# Reshaping a nanobody against a DUF4180 protein

The target is a bacterial DUF4180 domain-containing protein, possibly just one domain of it, and the binder is a 118-residue nanobody.

Target sequence: MEIIEHSLKGIKVAEVISNEIIIQNLEDAIDLMGNIYYQGFDKLILYQKNITADFFDLKTKLAGDILQKFAQYQLPLIIIGDFSIYSSKSLNDFIYESNQGRQVRFQSSLNEALNVL

Starting nanobody: EVQLQESGGGLVQAGGSLRLSCAASGSNFSDLVSGWYRQAPGKQREVVAVILRNGSTNYVDSVKGRFTISRDNAKNTVYLQMNSLKPEDTAVYYCNVLVKGPTFKLEWGKGTLVTVSS

This is the structural model for those sequences.
């Protein structure tokens, strides 16, 4: 796992780069948040491919549990990926409503992710 | 609460080795991110080495290949093995640990002095 730092408007953003699944479960998410916090980052960018598919199945409740921890630890999250591949109405509604706030955002590219910081 | 005690500092000649220890009470290092920092006179405190919960390690470039961070879960202790020491490694060395509670909190040791003579 590599971390690329972006510094925008005095804010340090961690872009996590990996060929592996980084988040399989809630414990993995909390460990990542702790690592990012320890290194002094203010925000986190993750790629869809580095998150277990179970996150994107809302019946598992994994997304809710993980995102509650990001809110608890006050670490804004941006997930980069192709979300048009999902046909679930509940997931699409969740993504749309998440994108109206600042705690978690779903973006299609790094450029878009950096523009919403 | 977590309490940290560093040991193993001292005076050593250039090219020598030291092993720093950081013992924790009140919590287990196996569940924590921890690391070593150092502060030389007149300089800002800098990260030296970090060990993650999963055992992954990171180092500042100036110590790569010379310093090794490790953890002994049975002794609840984090170590910094410092080889091929240089005068520029002279500093007060601090360990810390990230505590996971309602918020994230860093707990610091009091430091141990390492002096490397030429």
């Amino acid at each position: 796992m590599e971390i690329i730092e972006h510094s925008l408007k005095g804010i340090k953003v961690a872009e996590v780069i990996s060929n592996e699944i980084i988040i399989q479960n809630l414990e993995d998410a909390i460990d990542l948040m702790g690592n990012i916090y320890y290194q002094g980052f203010d925000k986190l960018i993750l790629y869809q491919k580095n998150i277990t598919a179970d996150f994107f199945d809302l019946k598992t409740k994994l997304a809710g549990d993980i995102l509650q921890k990001f809110a608890q630890y006050q670490l804004p999250l941006i997930i980069i990926g192709d979300f048009s591949i999902y046909s679930s109405k509940s997931l699409n509604d969740f993504i749309y409503e998440s994108n109206q706030g600042r705690q978690v955002r779903f973006q299609s590219s790094l450029n878009e992710a950096l523009n919403v910081l | 609460e977590v309490q940290l005690q560093e040991s193993g500092g001292g005076l050593v000649q250039a090219g020598g080795s030291l092993r720093l220890s950081c013992a924790a009470s009140g919590s287990n290092f196996s569940d924590l991110v921890s690391g070593w920092y150092r502060q030389a006179p007149g300089k800002q405190r800098e990260v030296v080495a970090v060990i993650l919960r999963n055992g992954s390690t990171n180092y500042v470039d100036s110590v790569k290949g010379r310093f090794t961070i490790s953890r002994d879960n049975a002794k609840n202790t984090v170590y910094l093995q410092m080889n091929s020491l240089k005068p520029e490694d002279t500093a007060v060395y601090y360990c810390n640990v990230l505590v996971k509670g309602p918020t994230f909190k860093l707990e610091w040791g009091k430091g141990t002095l390492v002096t490397v003579s030429s």

Residues are numbered sequentially along each chain, not by an antibody scheme. All structures and outcomes here come from computation, with no laboratory measurement behind them.

The starting design sits against a helical surface. The nanobody's Val33, Tyr37, Val50, Asn96 and Leu106 gather around target Tyr38. In the CDR3 loop, Leu98 and Phe104 cover target Gly34 and Tyr37, while the backbone of Gly101 and Pro102 hydrogen-bonds to target Tyr73 and Gln72, respectively. The binder's Arg53 and Lys100 both form salt bridges with target Asp31.

Each step changes nanobody residues and is compared with the reference, the leading design at that point.

## Step 1: Positions 101 and 102

Gly101→Asn with Pro102→Arg comes out behind in the prediction. Arg102 keeps proline's backbone hydrogen bond to target Gln72, but Asn101 loses glycine's bond to target Tyr73 and only grazes the surface. Glycine permits unusual backbone angles and proline restricts them, so replacing both may disturb the shape of this CDR3 turn.

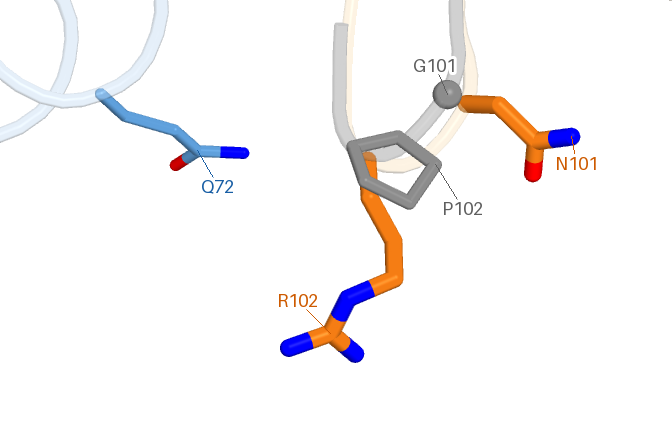
Gly101→Asn and Pro102→Arg near target Gln72, with old side chains gray, new ones orange and target residues blue. Dashes in these pictures mark polar contacts in a single prediction; only those that persist from model to model count as bonds in the text.

## Step 2: Positions 98 and 104

Leu98→His plus Phe104→Tyr is far inferior by the score, and the nanobody can no longer be placed reliably. In the reference, both residues cover target Gly34 and Tyr37, and Phe104 also reaches target Met33 and Tyr73. Each replacement brings a polar group to a largely nonpolar patch, where it may shed water without finding a partner.

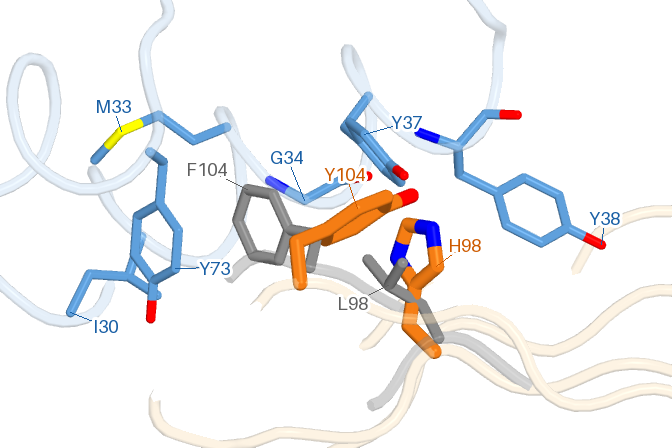
Leu98→His and Phe104→Tyr, laid onto the reference pose, with target Met33, Gly34, Tyr37, Tyr38 and Tyr73.

## Step 3: Positions 103 and 106

With Thr103→Asn and Leu106→Phe, the design falls far behind in the prediction. No dependable pose remains to inspect. Thr103 only brushes target Tyr73 in the reference, whereas Leu106 rests against target Tyr38. A rigid ring might fit poorly in leucine's place, though an effect of Asn103 on the loop is also possible.

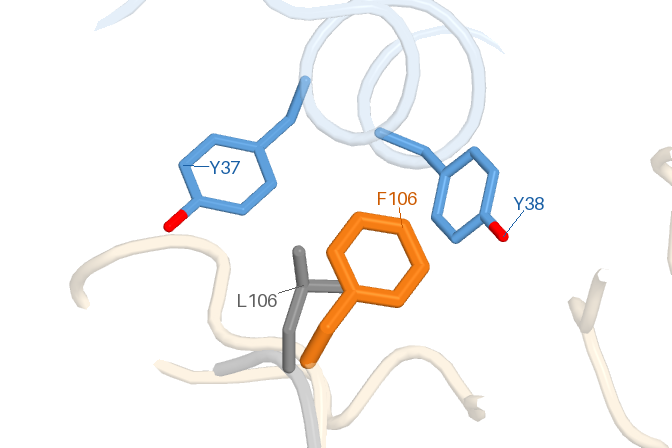
Leu106→Phe, laid onto the reference pose, beside target Tyr37 and Tyr38.

## Step 4: Positions 98 and 101

Leu98→Ala and Gly101→Arg together are much inferior by the score, leaving the binding mode uncertain. Alanine is probably too short to cover target Gly34 and Tyr37 as leucine does. Arginine, meanwhile, puts a long side chain on the turn whose backbone bonds to target Tyr73. Either could account for the loss.

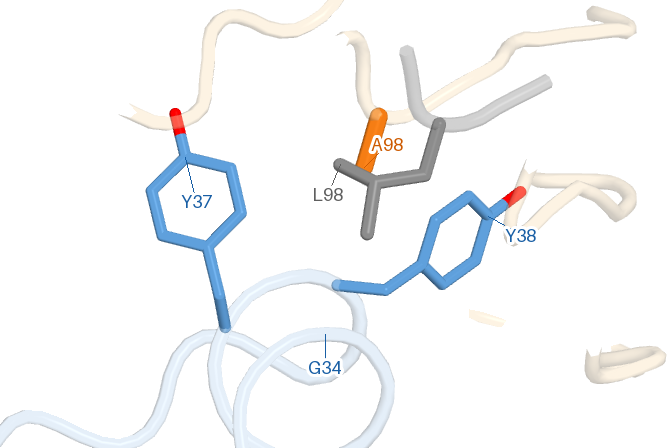
Leu98→Ala with target Gly34, Tyr37 and Tyr38.

## Step 5: Positions 101 and 106

The pair Gly101→Phe and Leu106→Ala comes out well behind in the prediction. The model finds no convincing placement. Alanine removes most of the side chain that meets target Tyr38, and phenylalanine may deny the turn the geometry it uses to reach target Tyr73.

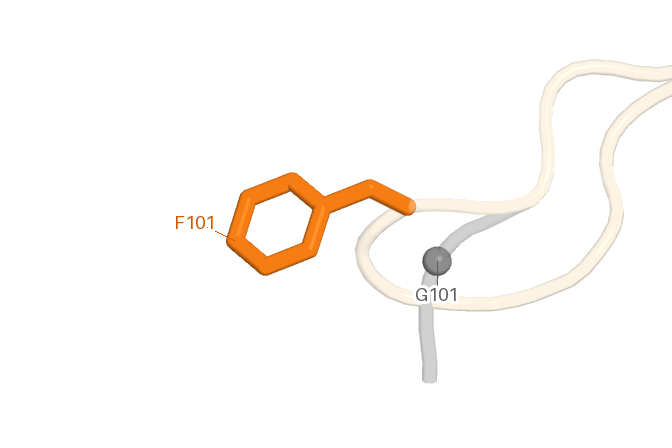
Gly101→Phe, with no target residue close enough to be drawn.

## Step 6: Positions 101 and 104

Combining Gly101→Val with Phe104→Ala gives a design far inferior by the score, with no trustworthy pose. Alanine lacks the ring that spans target Met33, Gly34, Tyr37 and Tyr73. Valine branches close to the backbone, which probably makes it an awkward substitute for glycine in a turn.

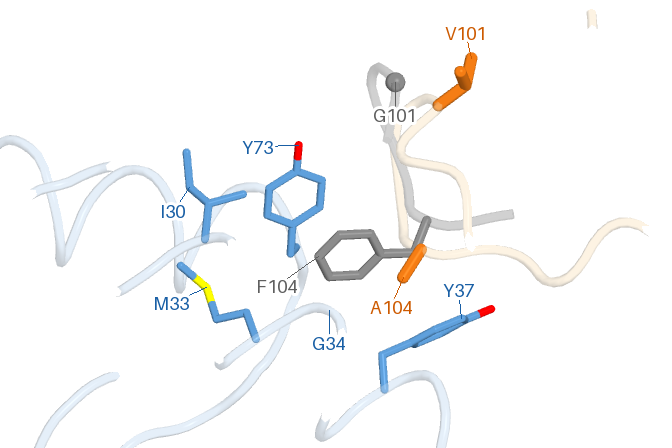
Gly101→Val and Phe104→Ala, laid onto the reference pose, with target Met33, Gly34, Tyr37 and Tyr73.

## Step 7: Positions 53 and 100

Arg53→Asn with Lys100→Arg comes out ahead in the prediction. In CDR2, Asn53 gives up the salt bridge to target Asp31 but stays against that residue, hydrogen-bonding to its backbone and to target Asn35. Arg100 keeps lysine's salt bridge to target Asp31 and also lies against that residue and target Ile30.

Arginine's broad, flat tip can provide surface contact as well as charge, which may help here, although the two changes cannot be credited separately. Both are carried into the new reference.

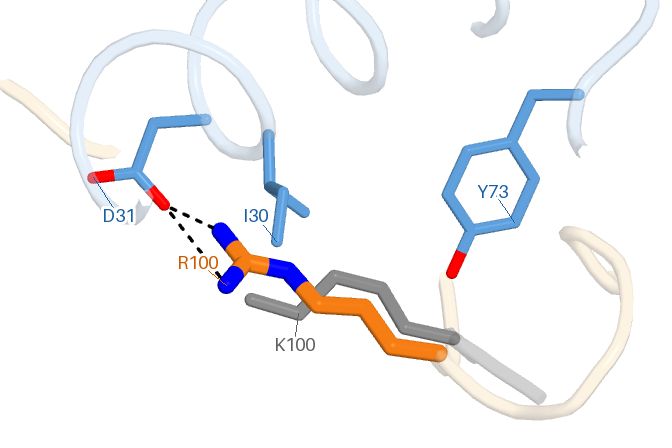
Lys100→Arg with target Ile30, Asp31 and Tyr73.

## Step 8: Positions 101 and 106

Gly101→Tyr plus Leu106→Tyr is inferior by the score, and by a wide margin. The pose becomes unreliable. Large rings now replace both the glycine that bonds to target Tyr73 and the leucine beside target Tyr38, so strain in the turn and crowding are both plausible causes.

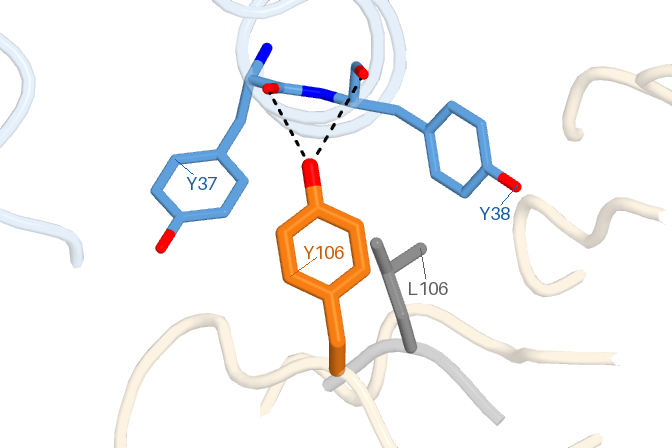
Leu106→Tyr beside target Tyr37 and Tyr38.

## Step 9: Positions 100 and 104

Introducing Arg100→Val and Phe104→Pro puts the design far behind in the prediction, without a credible docking position. Valine cannot form arginine's salt bridge to target Asp31. Proline removes the aromatic cover over the patch around target Gly34, and may also bend the loop.

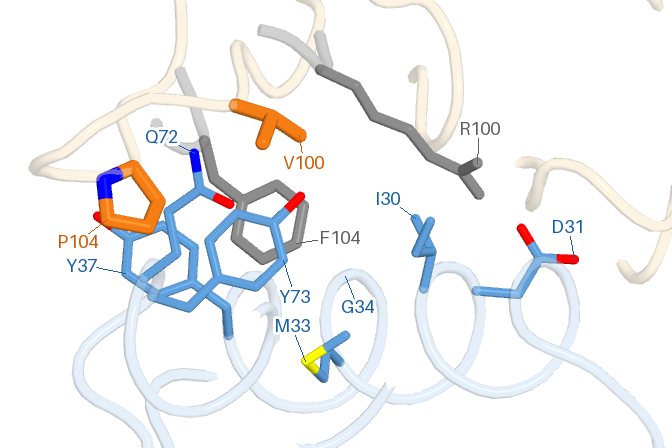
Arg100→Val and Phe104→Pro with target Ile30, Asp31, Met33, Gly34, Tyr37 and Tyr73.

## Step 10: Positions 52 and 53

Leu52→Thr with Asn53→Arg is superior by the score. Thr52 keeps leucine's contact with target Asn35 and adds a hydrogen bond to target Asp31, so a small polar residue seems to suit this polar spot. The restored Arg53 bonds to target Asp31 through its own backbone, while asparagine's bond to target Asn35 disappears.

Elsewhere, binder Val33 meets target Gly34, binder Trp36 and Tyr37 gain hydrogen bonds with target Tyr38, and Arg100 loses its salt bridge to target Asp31. The gain may therefore reflect a wider resettling. This design becomes the reference.

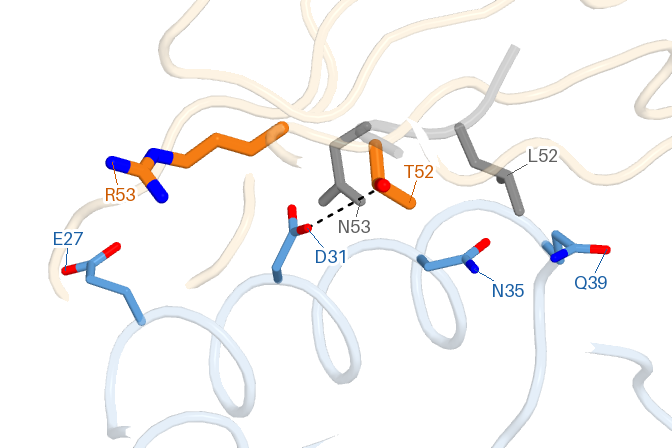
Leu52→Thr and Asn53→Arg with target Glu27, Asp31, Asn35 and Gln39.

## Step 11: Positions 34 and 35

In CDR1, Ser34→Asn and Gly35→Tyr come out far behind in the prediction. The complex has no well-defined arrangement. Binder Ser34 hardly meets the target in the reference, but binder Gly35 makes a backbone hydrogen bond to target Tyr38. A bulky ring there could take up the space that the target's tyrosine needs.

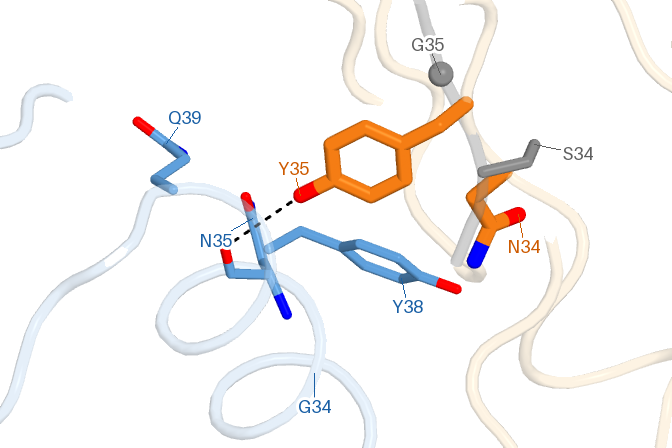
Ser34→Asn and Gly35→Tyr with target Gly34, Asn35, Tyr38 and Gln39.

## Step 12: Positions 58 and 106

Asn58→Gln together with Leu106→Ile comes out ahead in the prediction. Gln58 loses asparagine's hydrogen bond to target Asn35 and finds no lasting replacement. Ile106 touches target Tyr37 as well as Tyr38, which leucine already reached.

Binder Leu98 also gains contact with target Tyr38, and Arg53 forms a salt bridge with target Asp31. Binder Tyr37 switches its hydrogen bond from the backbone of target Tyr38 to the side chain, while the contacts gained by Val33 and Trp36 in step 10 lapse. A closer fit around the target's tyrosines is a plausible explanation, but isoleucine is not tested alone. Both changes enter the reference.

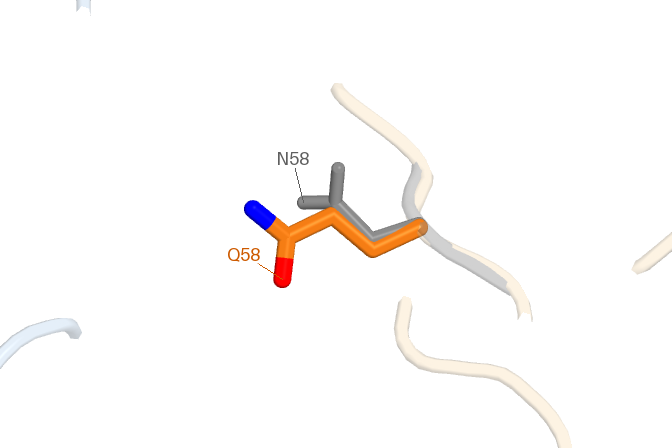
Asn58→Gln, with the old binder laid onto the new pose and no target residue near enough to be drawn.

## Step 13: Positions 32 and 104

The variant with Leu32→Ala and Phe104→Val is greatly inferior by the score and cannot be positioned with confidence. Binder Leu32 only skims target Ile30, Asp31 and Gly34 in the reference, so suspicion falls mainly on position 104. Valine is nonpolar, but probably too small to stretch from target Met33 to Tyr73.

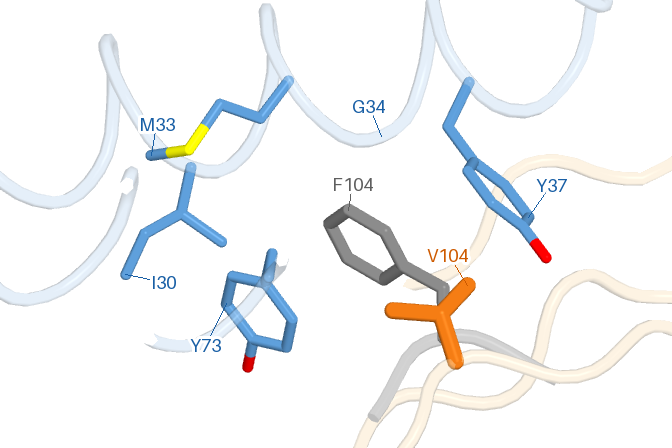
Phe104→Val, laid onto the reference pose, with target Met33, Gly34, Tyr37 and Tyr73.

## Step 14: Positions 33 and 34

Val33→Gln plus Ser34→Thr comes out behind in the prediction. Binder Gln33 contacts target Asn35 instead of Tyr38, while Thr34 stays as peripheral as serine. Binder Leu98 also loses touch with target Tyr38, and binder Tyr37 shifts its hydrogen bond to that residue's backbone.

New links appear, from Gln58 to target Gln39 and from Arg100 to target Asp31. They apparently fail to make up for the looser enclosure of the target's tyrosine.

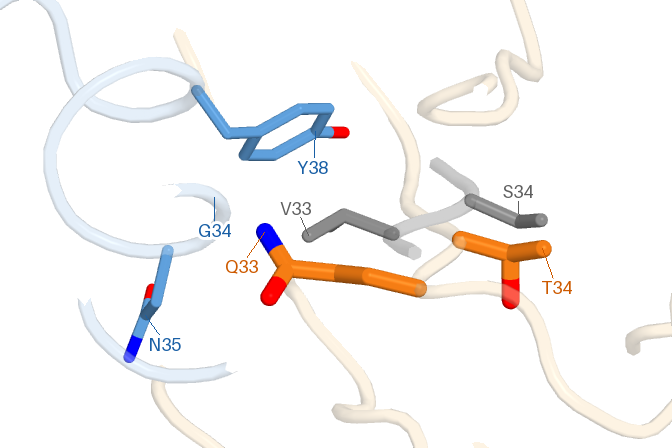
Val33→Gln and Ser34→Thr with target Gly34, Asn35 and Tyr38.

## Step 15: Positions 34 and 100

Ser34→Thr paired with Arg100→Leu is far inferior by the score. In the current reference, Arg100 forms a salt bridge with target Glu27 and rests on target Ile30, despite lying near the like charge of target Lys69. Leu100 keeps only the Ile30 contact. Thr34 again has little contact, and binder Leu98 slips off target Tyr38 as nearby contacts rearrange.

Thr34 also appears in the milder loss of step 14, which suggests that removing the positive charge is the costlier change.

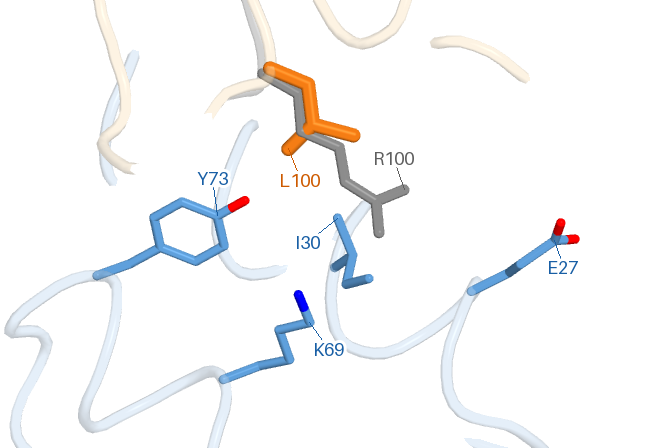
Arg100→Leu with target Glu27, Ile30, Lys69 and Tyr73.

## Step 16: Positions 100 and 101

With Arg100→Asp and Gly101→Ser, the design lands a long way behind in the prediction. Asp100 touches and hydrogen-bonds to target Tyr73, but arginine's contacts with target Glu27 and Ile30 are gone. Ser101 loses glycine's backbone bond to target Tyr73. A negative charge probably suits the neighborhood of target Glu27 and Asp31 poorly, and even serine may alter the turn.

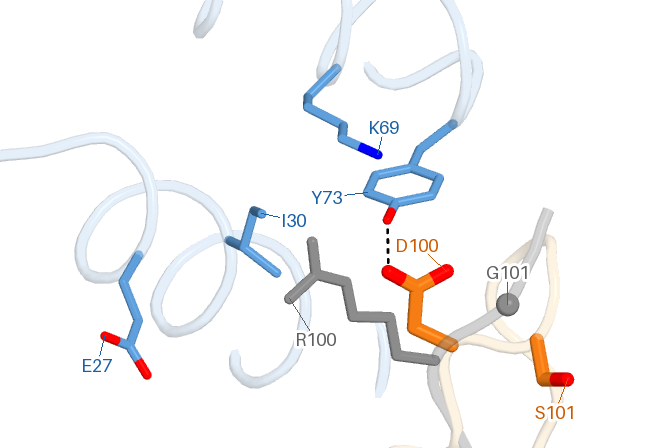
Arg100→Asp and Gly101→Ser with target Glu27, Ile30, Lys69 and Tyr73.

## Step 17: Positions 33 and 104

Val33→Leu and Phe104→Ser prove much inferior by the score, and no reliable pose emerges. Leucine stays nonpolar but may crowd target Tyr38, which valine touches. Serine is small and polar, and would likely leave the patch around target Met33 and Gly34 uncovered.

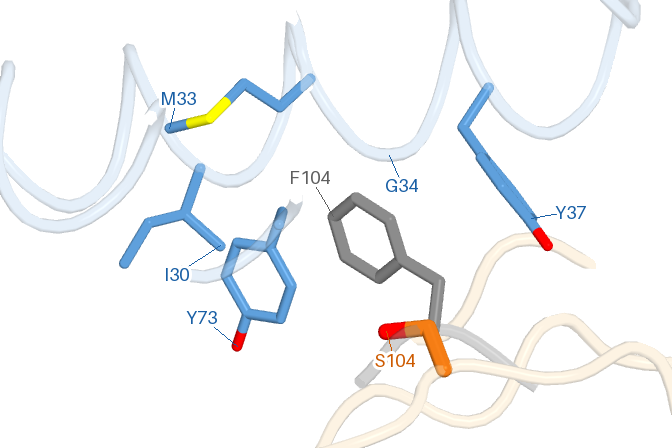
Phe104→Ser, laid onto the reference pose, with target Met33, Gly34, Tyr37 and Tyr73.

## Step 18: Positions 52 and 102

Thr52→Leu with Pro102→Tyr comes out behind in the prediction. Threonine by now only grazes target Asn35, and leucine does the same. Tyr102 keeps the backbone bond to target Gln72 and adds contact with it. Arg100 regains its salt bridge to target Asp31, while Leu98 loses target Tyr38. These contacts do not clearly explain the result, though losing proline's rigidity may matter.

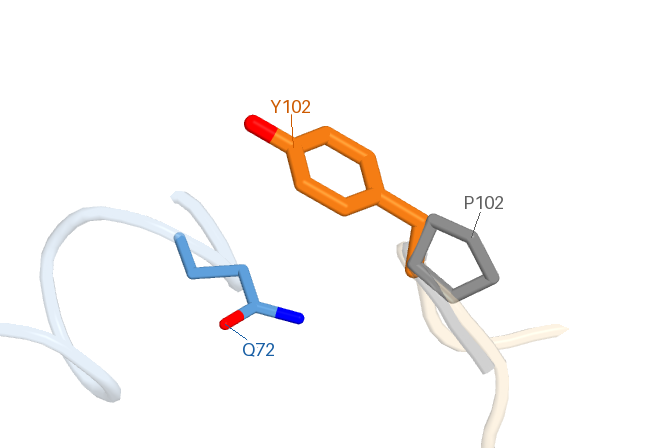
Pro102→Tyr beside target Gln72.

## The resulting design

The best design is the reference from step 12, carrying Leu52→Thr, Asn58→Gln, Lys100→Arg and Leu106→Ile. Position 53 is back to its original arginine, which now pairs with both Glu27 and Asp31 of the target. The design is far superior to the start by the score, although confidence in its predicted interface is only moderate.

Final nanobody: EVQLQESGGGLVQAGGSLRLSCAASGSNFSDLVSGWYRQAPGKQREVVAVITRNGSTQYVDSVKGRFTISRDNAKNTVYLQMNSLKPEDTAVYYCNVLVRGPTFKIEWGKGTLVTVSS

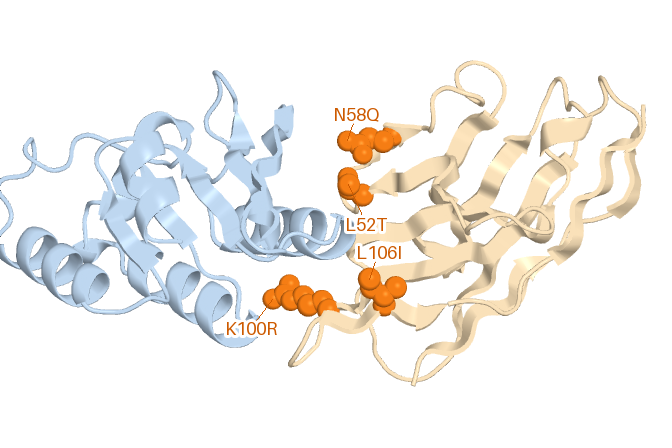
The final complex, with the target pale blue, the binder pale orange and side chains that differ from the start shown as orange spheres.

## What this target wants from a binder

Because the changes come in pairs, preferences at single positions remain inferences.

Around target Tyr38, the predictions favor a close enclosure: nonpolar Val33, Val50, Leu98 and Ile106, with hydrogen bonds from binder Tyr37 and Asn96. Position 106 appears to need a medium aliphatic side chain, since variants with alanine or a ring fall far behind. Bulk at binder position 35 also looks unfavorable.

Over target Met33, Gly34, Tyr37 and Tyr73, they favor phenylalanine at 104, supported by leucine at 98. Every variant that shrinks either residue or makes it more polar loses a reliable pose.

Near target Glu27 and Asp31, they favor positive charge, especially arginine at 100, where nonpolar and acidic replacements accompany large losses. Position 53 is more forgiving, accepting asparagine or arginine, and a small polar residue fits at 52.

Beside target Gln72 and Tyr73, they favor keeping Gly101 and Pro102. This turn engages the target through its backbone, and no variant that replaces either residue comes out ahead in the prediction.